A nanobody against a bacterial P-II family nitrogen regulator

This site asks a binder to cover hydrophobic side chains set among acids and bases, without stranding a charge or a backbone polar group away from water. The surface belongs to a bacterial P-II family nitrogen regulator, and the binder is a nanobody. All structures here are models, so every effect on binding is a prediction rather than a measurement.

Target sequence: MKNAWDERSGGTLELIVLVIKQAKFLDEILTGFVDIGIRGATVVGGRGMGQVLSSDVPIFASLKDMLPGLEFDTHMVFSVADREQVEKAMALVKEVCGDCDEDGIGVLFTLPVGRFMPIKG

Starting nanobody: QVQLQESGGGLVQPGGSLRLSCAASGRTDSILSVSWFRQAPGKEREFVAVASWKRGRAFYADSVQGRFTVSRDDAKNTVYLQMNSLKPEDTAVYYCAIDMPGDYPLPPRYWGQGTQVTVSS

Numbering is sequential along each chain, with no antibody scheme. Mutations are always in the nanobody, and the residues it touches are the target's. Each step modifies the incumbent, the best design so far.

Step 1 changes Ser33 to Tyr, Arg57 to Trp and Asp99 to Trp. Ser33 in CDR1 hydrogen-bonds to the target's Ile36 backbone, while Arg57 in CDR2 and Asp99 in CDR3 form salt bridges with Glu28 and Lys88. The calculation strongly disfavors the variant and finds no reliable binding mode. Crowding and lost charge pairs could both contribute.

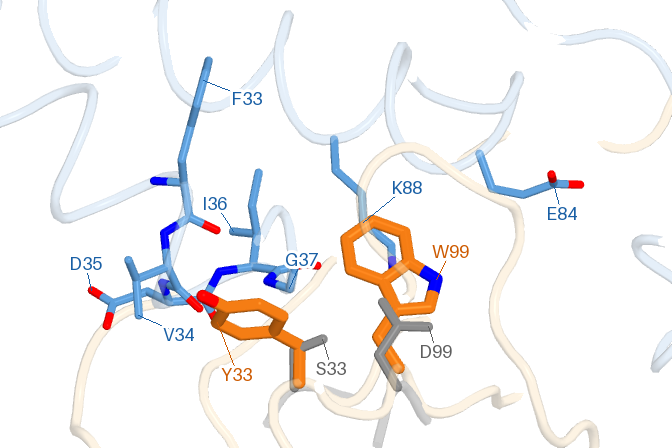
Ser33 to Tyr and Asp99 to Trp, overlaid on the earlier pose near Ile36 and Lys88, with old side chains gray, new ones orange and target residues blue. These views use one predicted model apiece and draw its polar contacts as dashes; the text goes by what most predictions agree on, which may be fewer bonds.

Step 2 takes Tyr104 to His and Pro107 to Ser in CDR3. The tyrosine lies against Gly40 and Val80, bonding to the latter's backbone; the proline grazes Gly37 and Gln85. The pair ranks far lower, with an uncertain pose. A smaller ring and a looser loop may fit less well.

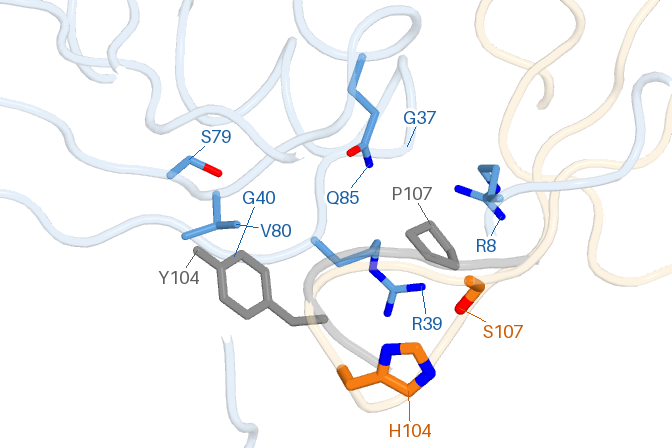
Tyr104 to His and Pro107 to Ser, overlaid on the earlier pose near Gly37, Gly40, Val80 and Gln85.

In step 3, Ser35 goes to Thr and Pro101 to Leu. The serine hydrogen-bonds to Lys88, and the proline just brushes Arg39. This is predicted to be very harmful, leaving no trustworthy complex. Threonine keeps the hydroxyl, so its extra methyl or the altered loop may be responsible.

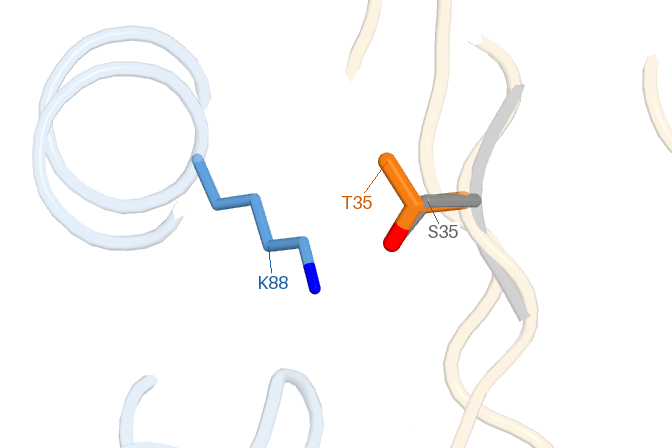
Ser35 to Thr, overlaid on the earlier pose beside Lys88.

Step 4 combines Asp99 to Ser, Tyr104 to Ala and Pro105 to Asp. Besides the Lys88 and Val80 partners already described, Pro105 touches Val80 and Phe116, and its backbone bonds to Gln85. Affinity is expected to fall sharply, and the model cannot place the binder. Stripping hydrophobic cover while removing a salt bridge is a plausible cause.

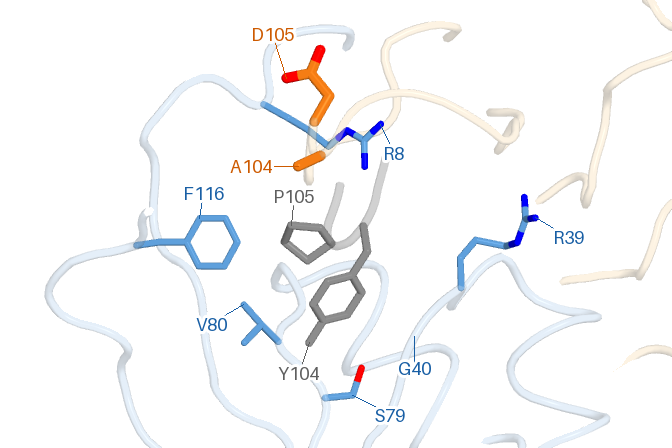
Pro105 to Asp and Tyr104 to Ala, overlaid on the earlier pose near Val80 and Phe116.

Step 5 changes Ser33, beside the target's Ile36, to Trp, and Phe59 to Leu. Phe59 in CDR2 covers Ile36, Ala91, Leu92 and Glu95. The design ranks much lower and docks ambiguously. Tryptophan may be too large, and leucine may underfill that helical patch.

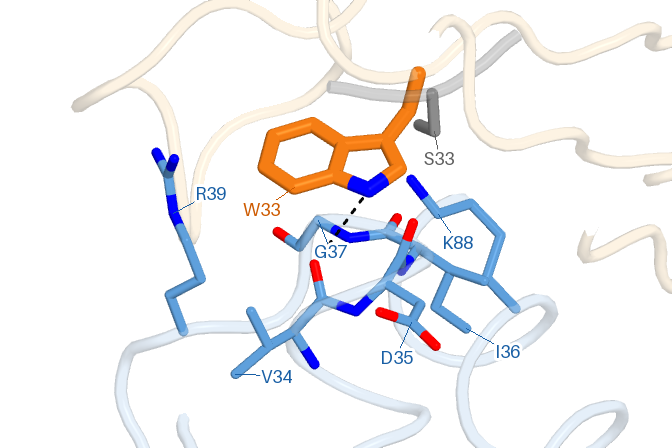
Ser33 to Trp near Asp35, Ile36 and Gly37.

Step 6 pairs Leu32 to Tyr with Asp99 to Val, at residues that rest on Arg39 and bridge to Lys88, respectively. The calculation heavily disfavors it, giving no dependable pose. Valine cannot offset the lysine's charge, though the tyrosine may share the blame.

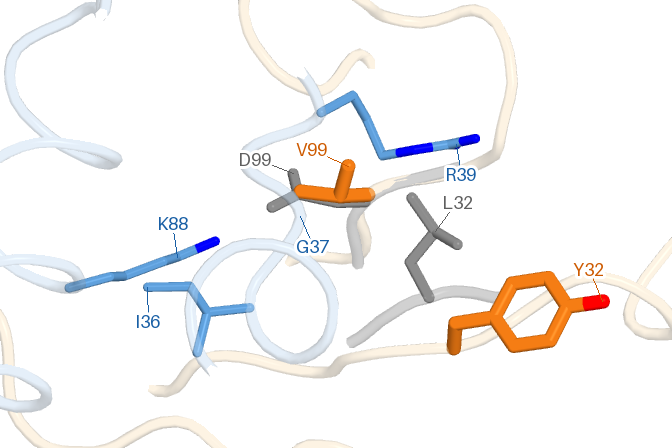
Leu32 to Tyr and Asp99 to Val, overlaid on the earlier pose near Arg39 and Lys88.

Step 7 brings Pro108 to Leu and Tyr110 to Phe, at CDR3 positions with no persistent target contact. The change is predicted to be harmless, ranking about level, and the incumbent stays. Neither new residue engages the target. The binder's Tyr104 loses Val80, perhaps offset by new packing from Arg57, Leu106 and Pro107.

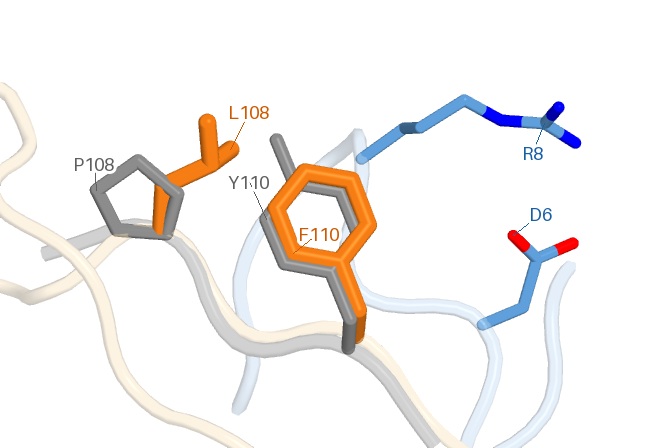
Pro108 to Leu and Tyr110 to Phe, with target Asp6 and Arg8.

Step 8 makes Ser33 to Asp, Leu106 to Tyr and Arg109 to Lys. Ser33 meets Ile36, Leu106 contacts Leu13 and Asp82, and Arg109 bridges to Asp82 and Glu84 while sitting near the like-charged Lys88. The variant ranks far lower, with no settled orientation. Aspartate may be poorly solvated against Ile36, but the effects cannot be separated.

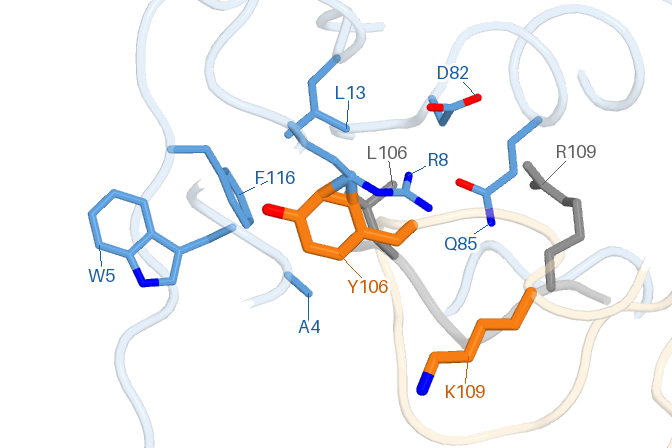
Leu106 to Tyr and Arg109 to Lys near Leu13 and Asp82.

Step 9 changes Ser35 to Asn, Phe59 to Met and Leu106 to Gly, whose partners include Lys88, Leu92 and Leu13, respectively. A large loss of affinity is expected, and the pose is unresolved. Reduced packing at two separate patches could explain it.

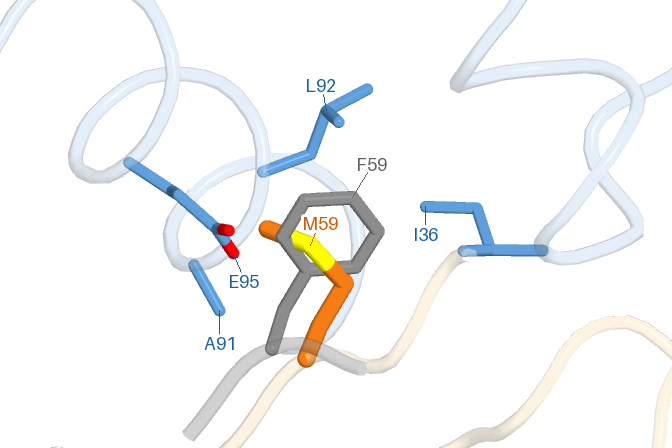
Phe59 to Met facing Ile36, Ala91, Leu92 and Glu95.

In step 10, Arg55 goes to Lys, Phe59 to His and Asp99 to Ser. Arg55 in CDR2 pairs with the target's Asp35; the others meet the Leu92 patch and Lys88. The calculation strongly disfavors this set and yields no credible complex. Histidine is probably too polar for that patch, and serine cannot form a salt bridge.

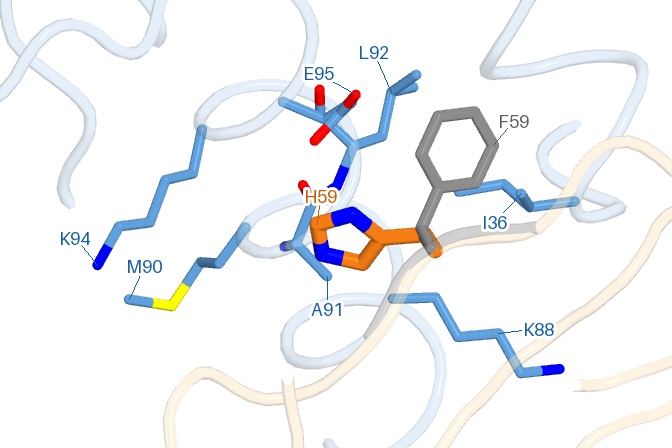
Phe59 to His, overlaid on the earlier pose near Ile36, Ala91 and Leu92.

Step 11 introduces Val50 to Arg, Leu106 to Pro and Tyr110 to Leu. Val50 in CDR2 nestles against Ile36 and Lys88, Leu106 meets Leu13 and Asp82, and Tyr110 has no steady partner. The result ranks much lower, its placement uncertain. Arginine likely puts bulk and positive charge too near Lys88.

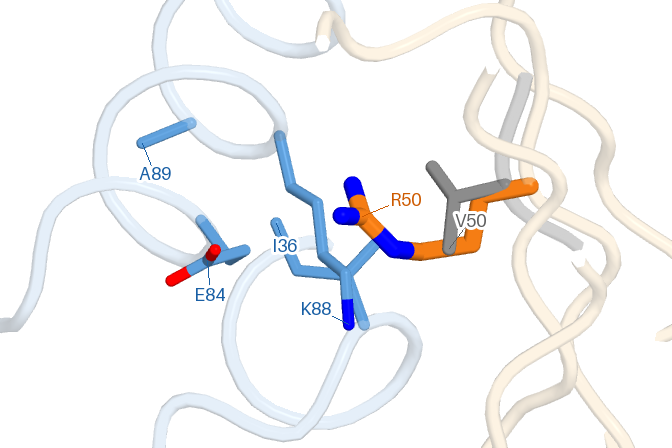
Val50 to Arg, overlaid on the earlier pose beside Ile36 and Lys88.

Step 12 changes the same Val50 to Asp, along with Asp103 to Ile, a residue that skims Lys120. This is predicted to be very harmful, again without a reliable pose. Either charge at position 50 accompanies a loss, suggesting that it needs nonpolar packing, although neither mutation is tested alone.

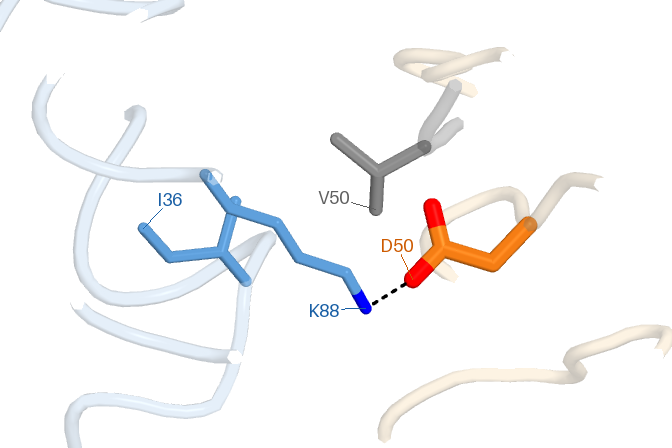
Val50 to Asp beside Ile36 and Lys88.

Step 13 takes Leu106 to Arg and Pro107 to Asn. The leucine touches Leu13 and Asp82, and the proline lightly meets Gly37 and Gln85. The pair is expected to enhance affinity and becomes the incumbent. Arg106 keeps the Leu13 contact and bonds to the Gly10 backbone, while Asn107 bonds to the Gly37 backbone and to Arg39. Together they seem to satisfy exposed polar groups that the old side chains could not.

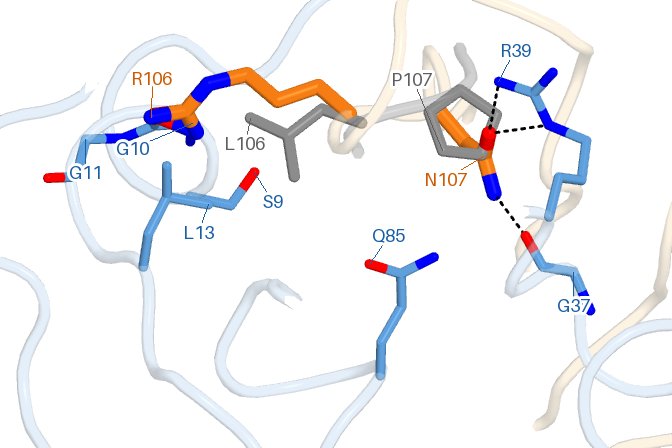
Leu106 to Arg and Pro107 to Asn near Gly10, Leu13, Gly37 and Arg39.

Step 14 makes Ser33 to Glu, Asn107 to Asp and Arg109 to Lys, at residues engaging Ile36, Gly37 with Arg39, and Asp82 with Glu84. It ranks far below the incumbent, with no convincing pose. Aspartate lacks asparagine's hydrogen-bond donor, which may matter at the Gly37 backbone.

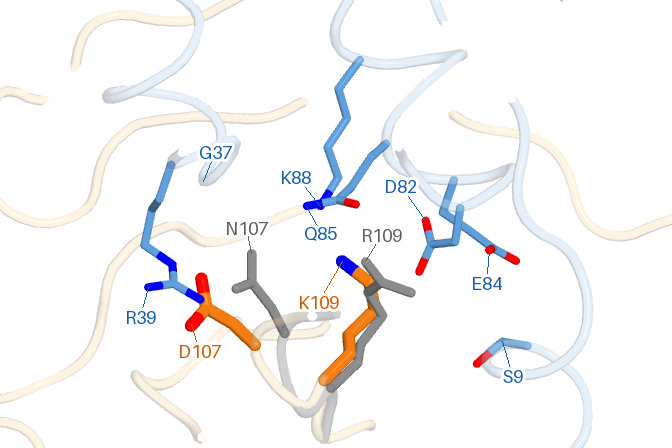
Arg109 to Lys and Asn107 to Asp, overlaid on the earlier pose near Gly37, Arg39, Asp82 and Glu84.

Step 15 couples Tyr104 to Leu, at the Gly40 and Val80 contact, with Arg109 to Lys, at the Asp82 and Glu84 bridges. The calculation strongly disfavors it. Leu104 shifts to Arg39, and the binder's Phe37 loses Lys88. Lys109 forms neither bridge yet remains near Lys88, so it may keep the repulsion without the compensation.

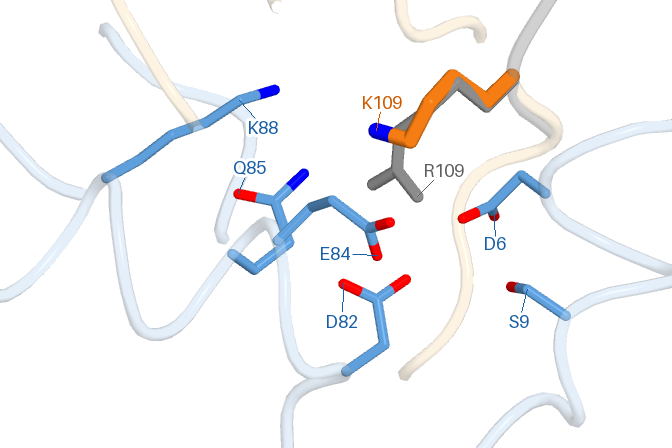
Arg109 to Lys near Asp82, Glu84 and Lys88.

Step 16 changes Leu32 to Ile, Pro108 to Asp and Arg109 to Val. In the incumbent, Leu32 lies on Gly37 and Arg39, Pro108 touches Trp5, and Arg109 has its acidic partners and Lys88 nearby. The variant ranks higher and takes over as incumbent. Ile32 only grazes target residues 34 to 37, and Asp108 and Val109 make no lasting contact. The binder's Tyr104 trades Gly40 and its Val80 hydrogen bond for Phe116, Arg106 gains a backbone bond to Arg39, and Ser33 loses its hydrogen bond. Relieving repulsion with Lys88 may help, but the contacts do not fully explain the gain.

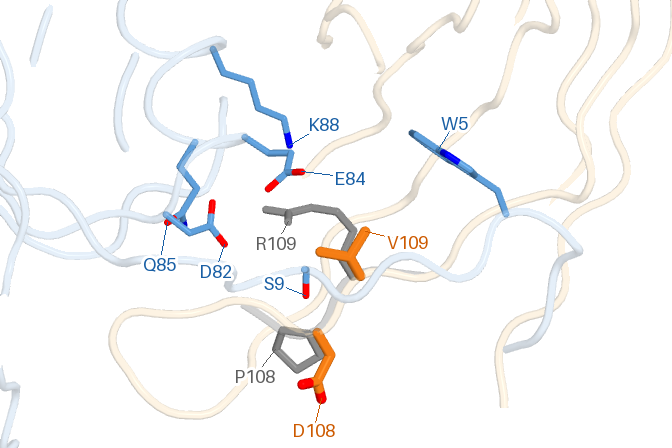
Arg109 to Val and Pro108 to Asp near Trp5, Asp82, Glu84 and Lys88.

Step 17 tries Arg55 to Lys, Pro101 to Val and Tyr110 to Trp. Arg55 packs and pairs with Asp35, while the others brush Arg39 and Met1. Affinity is expected to drop steeply, and no clear pose emerges. Lysine may not reproduce arginine's broad contact, or CDR3 may need its proline.

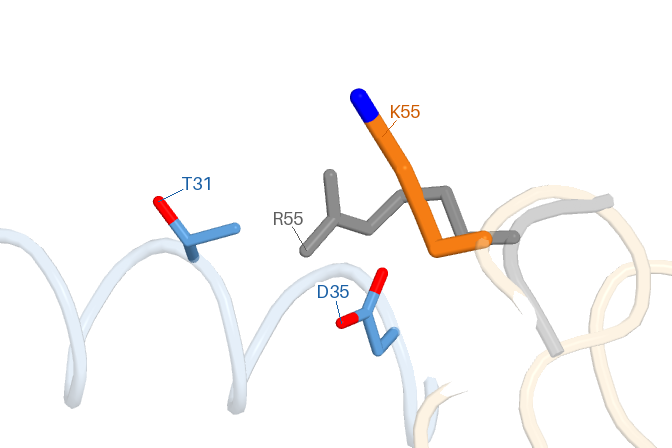
Arg55 to Lys, overlaid on the earlier pose near Thr31 and Asp35.

Step 18 makes Arg55 to Gly, Asp99 to Tyr and Tyr110 to Phe, at residues meeting Asp35, Lys88 and, faintly, Met1. The design ranks far lower. Gly55 loses contact, Tyr99 hydrogen-bonds to Glu84 and Lys88, and Phe110 reaches Asn3. The binder's Arg45 also loses its bridge to Glu84. The new contacts apparently cannot repay the lost charge pairs.

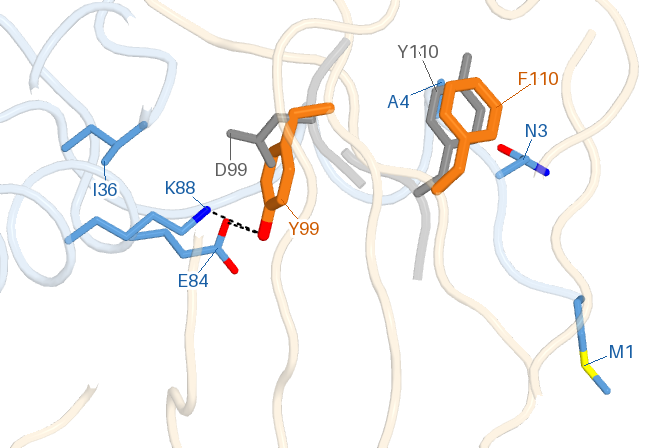
Asp99 to Tyr and Tyr110 to Phe near Asn3, Glu84 and Lys88.

The best design is the one from step 16, carrying Leu32 to Ile, Leu106 to Arg, Pro107 to Asn, Pro108 to Asp and Arg109 to Val. It ranks far above the start, with a confidently predicted interface.

Final sequence: QVQLQESGGGLVQPGGSLRLSCAASGRTDSIISVSWFRQAPGKEREFVAVASWKRGRAFYADSVQGRFTVSRDDAKNTVYLQMNSLKPEDTAVYYCAIDMPGDYPRNDVYWGQGTQVTVSS

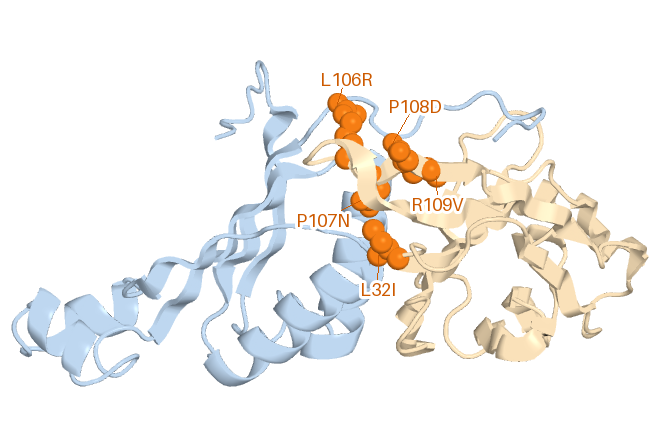
The final complex, with the target pale blue, the binder pale orange and the mutated side chains as orange spheres.

The predictions favor a nonpolar center: Val50 and Phe59 over the target's Ile36 and Leu92 patch, framework Phe37 and Phe47 along the Lys88 helix, and Tyr104 and Pro105 against Phe116. Around it they favor matched charges, with Asp99 to Lys88, Arg55 to Asp35, Arg57 to Glu28, Arg45 to Glu84 and Asp62 to Lys94. The target's Gly10, Gly11 and Gly37 backbone suits hydrogen-bond donors such as Arg106 and Asn107, while the binder's position 109 can give up its salt bridges.

Since mutations always came in groups, individual preferences remain inferences. With that caveat, the predictions favor keeping small serines at binder positions 33 and 35, and avoiding charge at 50, lysine at 109, and replacement of Arg55, Phe59, Asp99 or Tyr104.